A tryptophan on one strand of the target, a plasmid stabilization protein from Bacillota, offers a broad aromatic face close to a glutamate and an aspartate. An arginine suits such a spot, since it can lie against the ring while pairing with the acids. The binder is a 74-residue miniprotein with an N-terminal loop and two helices. Nothing here has been assayed: the structures and all effects on binding are a model's predictions.

Target sequence: MNQIYNVKWSESGLTELARMYGYPSEVKERIYNDSLKRLKHTPIQMARPIPFGEWEGYWARMGLYQVTLIFEVDDHNQTIWIDGIKHKRQDLYWRKSLQSEKNSDQ

Starting binder sequence: RPPRRGEATEASLQLLLPIGDVEGRIDETKYRYRQRKKRGISRRGAERAFARLAPLRREKRALEKRLAELRARQ

Backbone model:
């Protein structure tokens, strides 16, 4: 099915993008701009539904630099909402170390 | 399913990016302090580590204020 959508980032999704440690701002801008083009045409064709967890009912599709774009399809308004973003490899070494230290700073 | 917080704009991205960068610098500073503390840090060394955090936290707060002001106009 060949559909054209308005692609939008939620504030929470864009905050997650901005917080991706280890990526320069230029790379995050490229991820953002790429997502607007990538999901505009037939977003589901190369996407997988998320079957469980906090993102149950969302779609996952690879974006630029091996990120996973987590989005919801609103067919009523022909809109794609990008509400989350993850590294394809969730076990980023520096991220786990910083998160552990952050928790110890109560 | 996380709740939506509204549509983000390009202007929001331009404030969120430096916020993320400052957060990363804060986290790196905290990490370095923790590693030094494990190896025995002097009183002066601890004071210098905390002194590096204060301006970063002020910068983050100023950027967050600008972001909140931008969102209030939308």
């Amino acid at each position: 099915m060949n559909q054209i959508y308005n692609v939008k980032w939620s504030e929470s999704g864009l905050t997650e993008l901005a917080r991706m440690y280890g990526y320069p701002s230029e790379v995050k801008e490229r991820i953002y701009n790429d997502s607007l083009k990538r999901l505009k045409h037939t977003p589901i064709q190369m996407a997988r539904p998320i079957p469980f967890g906090e993102w149950e009912g969302y779609w996952a599709r690879m974006g630029l630099y091996q990120v996973t774009l987590i989005f919801e399809v609103d067919d009523h308004n022909q809109t794609i909402w990008i509400d989350g973003i993850k590294h394809k490899r969730q076990d980023l070494y520096w991220r786990k170390s910083l998160q552990s230290e952050k928790n110890s700073d109560q | 399913r996380p709740p939506r917080r509204g549509e983000a704009t390009e202007a929001s991205l331009q404030l969120l990016l430096p916020i993320g960068d400052v957060e990363g610098r804060i986290d790196e500073t905290k990490y370095r302090y923790r590693q030094r503390k494990k190896r025995g840090i002097s009183r002066r060394g601890a004071e210098r580590a905390f002194a590096r955090l204060a301006p970063l936290r002020r910068e983050k707060r100023a950027l967050e204020k600008r972001l909140a002001e931008l969102r209030a106009r939308q």

At the outset, the binder's Arg4 occupies that spot, meeting target Trp81, Glu72 and Asp83. The backbones of binder Gly6 and Ala8 form hydrogen bonds with those of target Glu11 and Trp9. The binder's first helix lays Leu13, Leu16 and Leu17 against the target's helices, and its second contributes Arg71. Each design mutates the parent sequence, meaning the best one so far.

## Design 1: Glu10Phe

Once Glu10Phe is made, the predicted interaction with the target is preserved as in the parent sequence. The glutamate, in the binder's first helix, only grazes target Tyr32. Phenylalanine rests against Tyr32 and Glu29 of the target, and a backbone hydrogen bond to Tyr32 appears. The added contact brings no clear benefit, and the mutation is not kept.

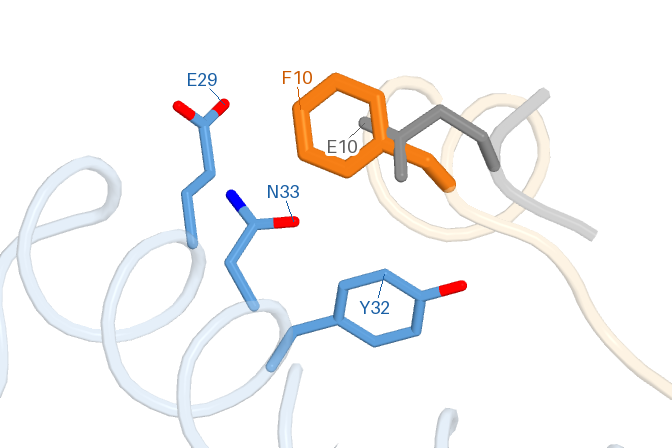
Glu10Phe near target Glu29, Tyr32 and Asn33, with the old side chain in gray, the new one in orange and target residues in blue. Throughout, dashed lines are the polar contacts of just the one model drawn; some don't hold up in repeat predictions, and the text doesn't count them.

## Design 2: Leu17Ser, Tyr31Lys and Arg71His

The variant carrying Leu17Ser, Tyr31Lys and Arg71His is scored against the parent sequence, and its predicted binding is judged far worse. In the parent, Leu17 sits among target Ala18, Ser25, Lys28 and Glu29, Tyr31 lies against target Leu98 and Glu101, and Arg71 forms a salt bridge with target Glu11. The variant cannot be placed reliably on the target. Losing nonpolar surface and a charge pair together is a plausible cause, but no single mutation can be blamed. All three are discarded.

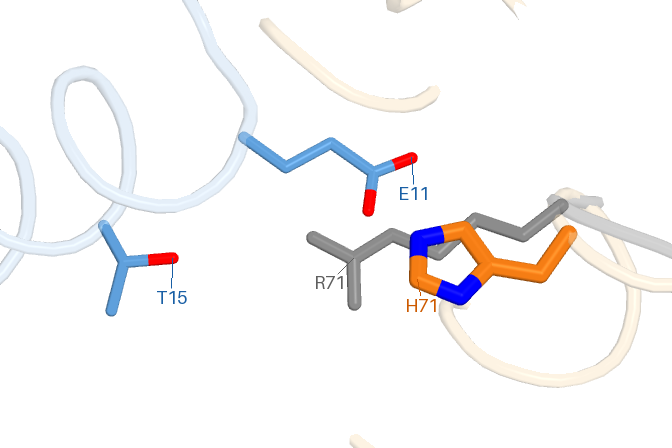
Arg71His near target Glu11 and Thr15, with the variant overlaid on the parent's pose.

## Design 3: Glu28Ala

In simulations of the complex, the Glu28Ala variant is predicted to bind about as favorably as the parent sequence. Neither side chain keeps in touch with the target from this position in the first helix, so trimming the glutamate apparently costs nothing. The parent stands.

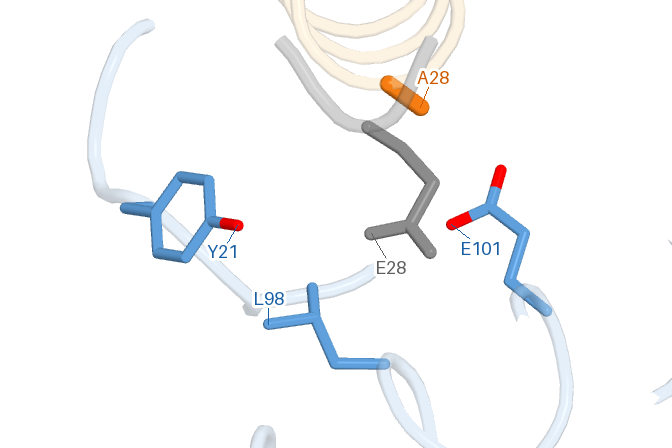
Glu28Ala with target Tyr21, Leu98 and Glu101.

## Design 4: Arg34Gln

With Arg34Gln in place, the modelled interaction is essentially unchanged. The neutral glutamine gives up the arginine's salt bridge to target Asp105. The binder's loop also rearranges: Arg1 leaves target Tyr58, and Arg5 replaces Arg4 as the partner of target Glu72 and Asp83. The bridge to Asp105 seems dispensable, while the acidic pair can apparently be served by either arginine. The mutation is set aside.

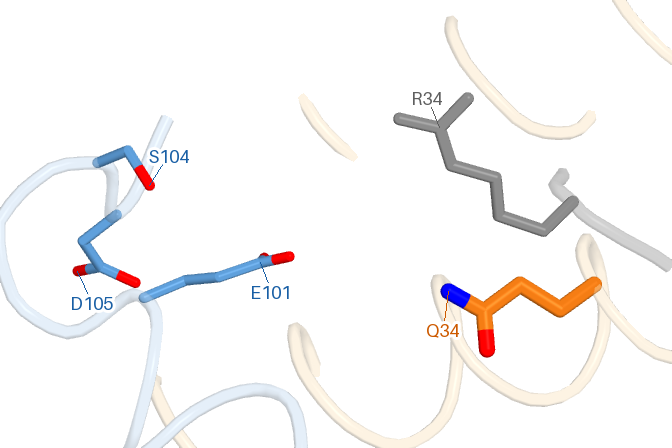
Arg34Gln with target Glu101, Ser104 and Asp105.

## Design 5: Asp27Glu

Compared with the parent sequence, the Asp27Glu variant is judged equivalent in predicted binding. The aspartate, midway along the first helix, brushes target Leu98 and Lys102. Glutamate carries the same charge on a longer arm but finds no lasting partner, and it is not adopted.

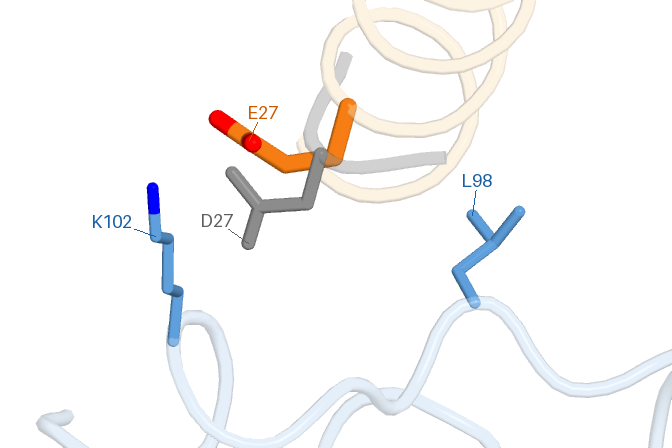
Asp27Glu with target Leu98 and Lys102.

## Design 6: Glu28Arg

The Glu28Arg variant is expected from simulations to bind about as well as the parent sequence. Arginine, like glutamate and alanine before it, makes no persistent contact with the target. Even charge reversal is tolerated, which suggests that position 28 contributes little in this pose. Glutamate stays.

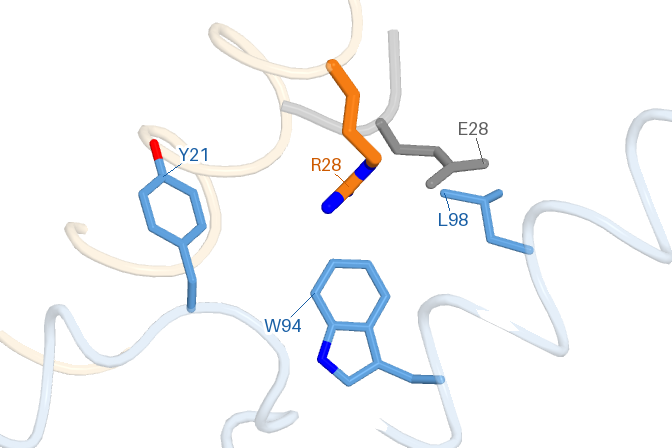
Glu28Arg with target Tyr21, Trp94 and Leu98.

## Design 7: Gln35Val

Once Gln35Val is made, the computed interaction holds at the parent's level. Gln35, in the first helix, only skims target Glu101, and the shorter, nonpolar valine loses that touch. So marginal a contact is probably worth little. The parent sequence is retained.

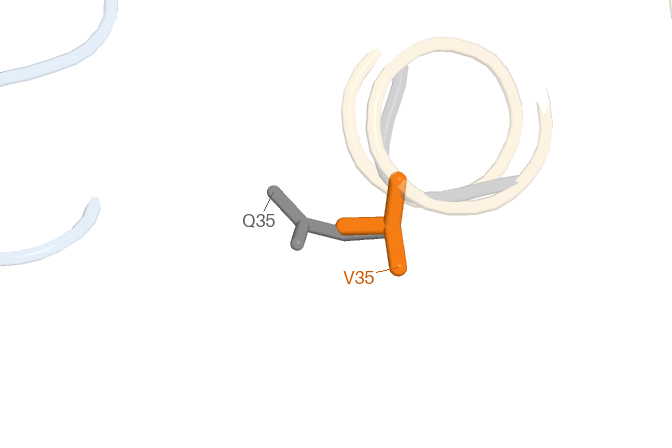
Gln35Val, with the old binder overlaid on the new pose and no target residue near enough to draw.

## Design 8: Arg4Trp, Glu7Met and Leu13Met

When the variant with Arg4Trp, Glu7Met and Leu13Met is scored against the parent sequence, its predicted binding is far worse. In the parent, Arg4 pairs with target Glu72 and Asp83, Glu7 pairs with target Lys8, and both touch target Trp81. Leu13 contacts target Leu14 and Tyr32.

No trustworthy arrangement of the new complex emerges. Tryptophan and methionine cannot form the loop's salt bridges, which may explain the loss, but the change at Leu13 could also contribute. None is carried forward.

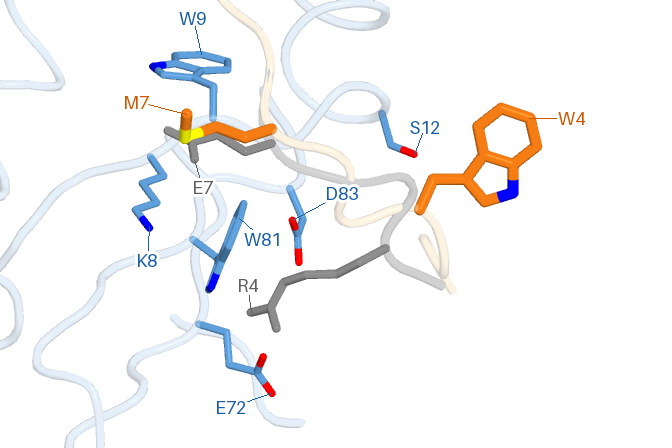
Arg4Trp and Glu7Met with target residues including Lys8, Glu72, Trp81 and Asp83.

## Design 9: Arg34Pro

In simulations, the Arg34Pro variant is computed to bind about as favorably as the parent sequence. The salt bridge to target Asp105 disappears again, as does the contact between binder Arg1 and target Tyr58. Proline usually disturbs a helix, so its tolerance suggests that predicted binding depends little on this stretch. It is not kept.

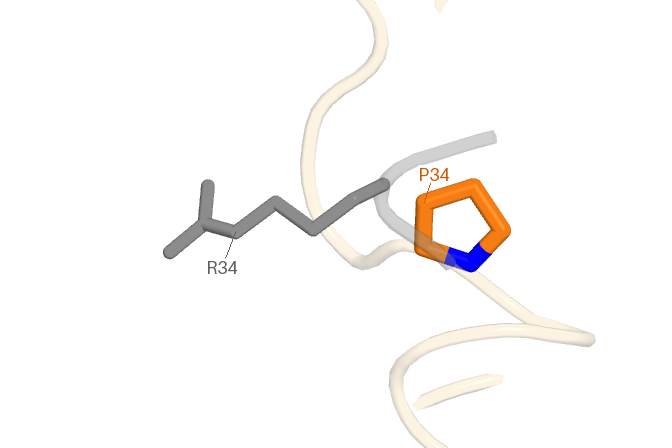
Arg34Pro, with the old binder overlaid on the new pose and no target residue within drawing range.

## Design 10: Arg32Phe

Once Arg32Phe is made, the predicted interaction is strengthened. The arginine has no regular partner on the target, and the phenylalanine makes only glancing contact with target Tyr93. More happens nearby in the first helix: binder Glu28 and Tyr31 now lean on target Trp94, and binder Asp27 forms a salt bridge with target Arg95. The gain may come from this whole segment settling against the target more than from the new ring itself. This design becomes the parent sequence.

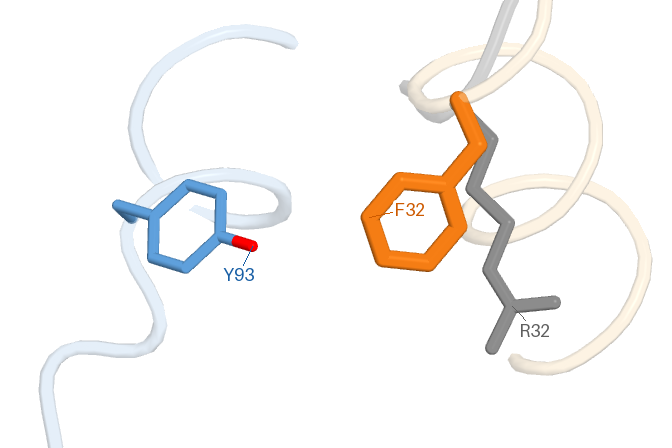
Arg32Phe with target Tyr93.

## Design 11: Gly6Gln, Leu16Ala and Asp27Ile

Scored against the new parent sequence, the variant with Gly6Gln, Leu16Ala and Asp27Ile is judged better in predicted binding. In the loop, Gln6 keeps the backbone hydrogen bond to target Glu11 and also rests against that residue. Ala16 retains the leucine's contact with target Leu14 but loses target Thr15. Ile27 exchanges the aspartate's contacts with target Trp94 and Arg95 for target Tyr21, while staying against target Leu98. Both are natural neighbors for a nonpolar side chain.

The pose shifts as well. Binder Ala8 gains contact with target Trp9, and binder Ser12 and Glu23 form hydrogen bonds to target Glu11 and Tyr21, respectively. Binder Glu28 and Tyr31 leave target Trp94. Credit cannot be divided among the mutations, and all three pass into the parent sequence.

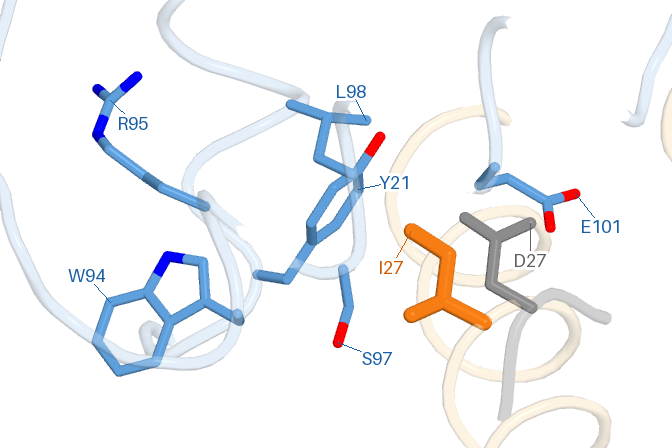
Asp27Ile with target residues including Tyr21, Trp94, Arg95 and Leu98.

## Design 12: Leu17Ala

In the simulated complex, the Leu17Ala variant is predicted to bind less favorably than the parent sequence. Leucine reaches from the first helix to target Ala18 and Lys28, whereas alanine touches only target Ser25. Binder Ser12 loses its hydrogen bond to target Glu11, and binder Ala16 loses target Leu14, although binder Glu10 gains target Tyr32.

The leucine probably fills a space that helps seat the helix. That reading also fits design 2, which put a small serine here alongside other mutations. Leu17 stays.

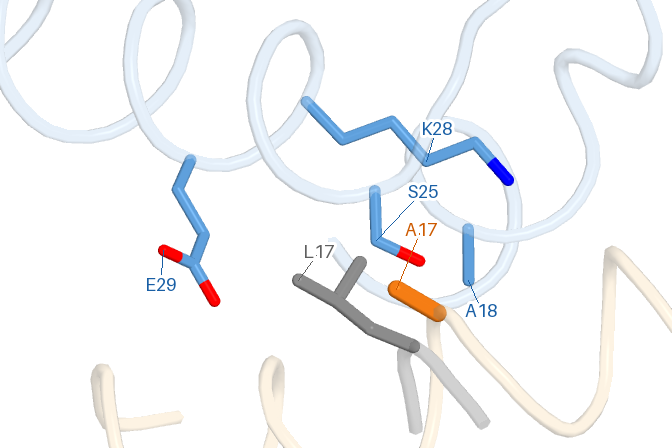
Leu17Ala with target Ala18, Ser25, Lys28 and Glu29.

## Design 13: Glu7Leu

With Glu7Leu made, the predicted interaction is preserved. Leucine lies against target Lys8 and Trp81 as the glutamate does, but cannot form the salt bridge to Lys8. Covering the ring and the lysine's hydrocarbon stem appears sufficient at this loop position, so the lost charge at position 7 is unlikely to explain design 8 alone. The parent keeps its glutamate.

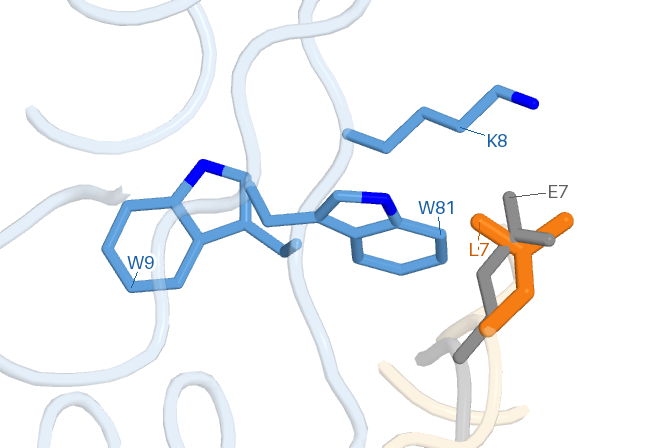
Glu7Leu with target Lys8, Trp9 and Trp81.

## Design 14: Lys30Glu

The Lys30Glu variant is judged equivalent to the parent sequence in computed binding. Lys30, in the first helix, forms salt bridges with target Glu101 and Asp105. Glutamate abandons both, while binder Arg71 gains a hydrogen bond to target Thr15. As at position 34, pairing with these acids seems to add little, perhaps because water competes well for exposed charges. The mutation is left behind.

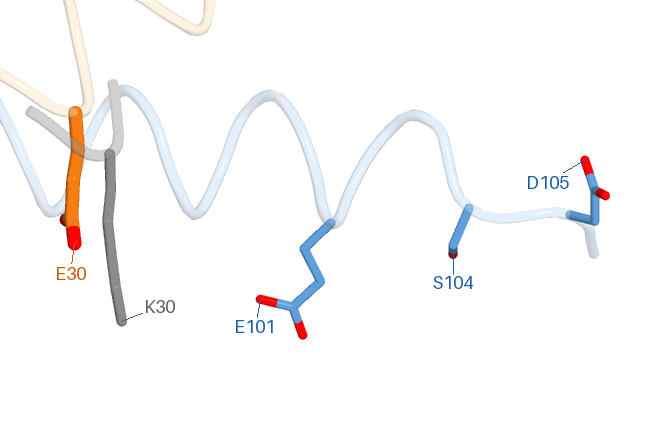
Lys30Glu with target Glu101, Ser104 and Asp105.

## Design 15: Arg5Phe, Ala16Asp and Asp21Lys

In simulations, the variant with Arg5Phe, Ala16Asp and Asp21Lys is predicted to bind far less favorably than the parent sequence. In the parent, Arg5 lies against target Ser10 and Trp81 and pairs with target Glu72 and Asp83. Ala16 touches target Leu14, and Asp21 has a hydrogen bond to target Ser25 and a salt bridge to target Lys28.

The variant has no dependable placement, and each mutation is a suspect. Phenylalanine cannot pair with acids, aspartate brings a charge beside a leucine, and lysine would face another lysine. The set is dropped.

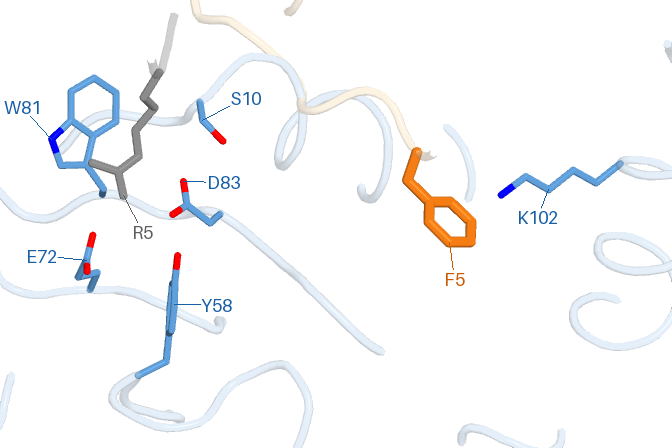
Arg5Phe near target Glu72, Trp81 and Asp83, with the variant overlaid on the parent's pose.

## Design 16: Gln14Lys

Once Gln14Lys is made, the modelled interaction is strengthened. The glutamine, in the first helix, has only a faint contact with target Glu29, and the lysine has no sustained contact at all. Direct contacts therefore do not explain the gain, though a longer-range attraction to Glu29 is possible. The mutation is kept.

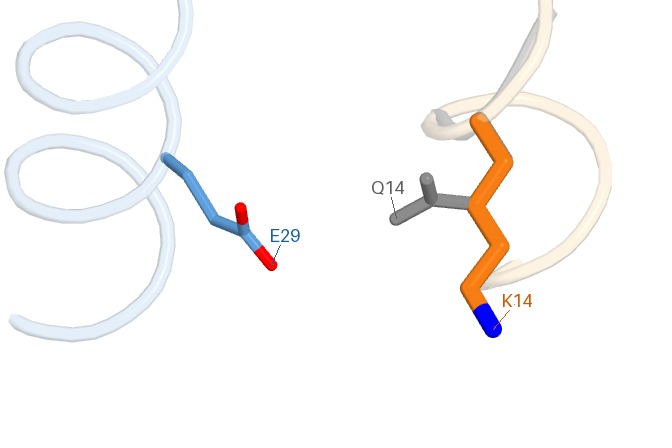
Gln14Lys with target Glu29.

## What the target wants

Design 16 is the best overall, with far better predicted binding than the starting binder. It carries Gly6Gln, Gln14Lys, Leu16Ala, Asp27Ile and Arg32Phe.

Final binder sequence: RPPRRQEATEASLKLALPIGDVEGRIIETKYFYRQRKKRGISRRGAERAFARLAPLRREKRALEKRLAELRARQ

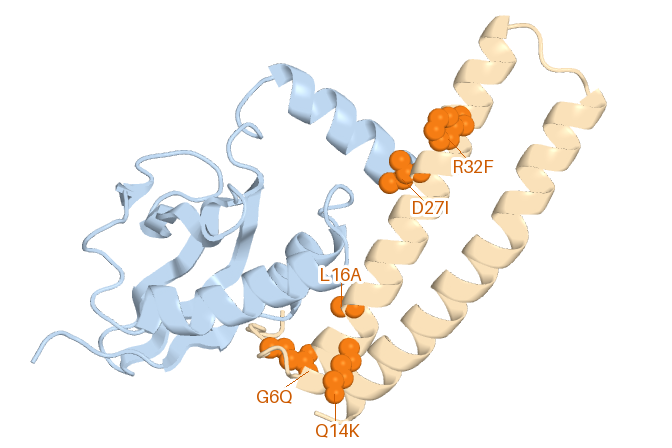
The final complex, with the target in pale blue, the binder in pale orange and the side chains that differ from the start as orange spheres.

The predictions favor a binder loop that presents an arginine, finally Arg5, to target Trp81, Glu72 and Asp83, and that uses the backbone at positions 6 and 8 to bond with target Glu11 and Trp9. Binder position 7 accepts glutamate or leucine. Along the first helix, the clearest preference is for leucine over alanine at position 17, against target Ala18 and Lys28. Phenylalanine at 32 and lysine at 14 each help, though neither makes firm contact.

Other features of the favored binder are tested only in groups: nonpolar residues at 13, 16 and 27 facing target Tyr32, Leu14 and Tyr21, respectively, an acid at 21 facing target Lys28, and arginine at 71 facing target Glu11. The predictions give little reward for salt bridges to target Glu101 and Asp105, or for the substitutions tried at binder positions 10, 28 and 35. They argue against shrinking Leu17, and against combinations that replace the loop's paired arginine with an aromatic residue while disturbing other contacts.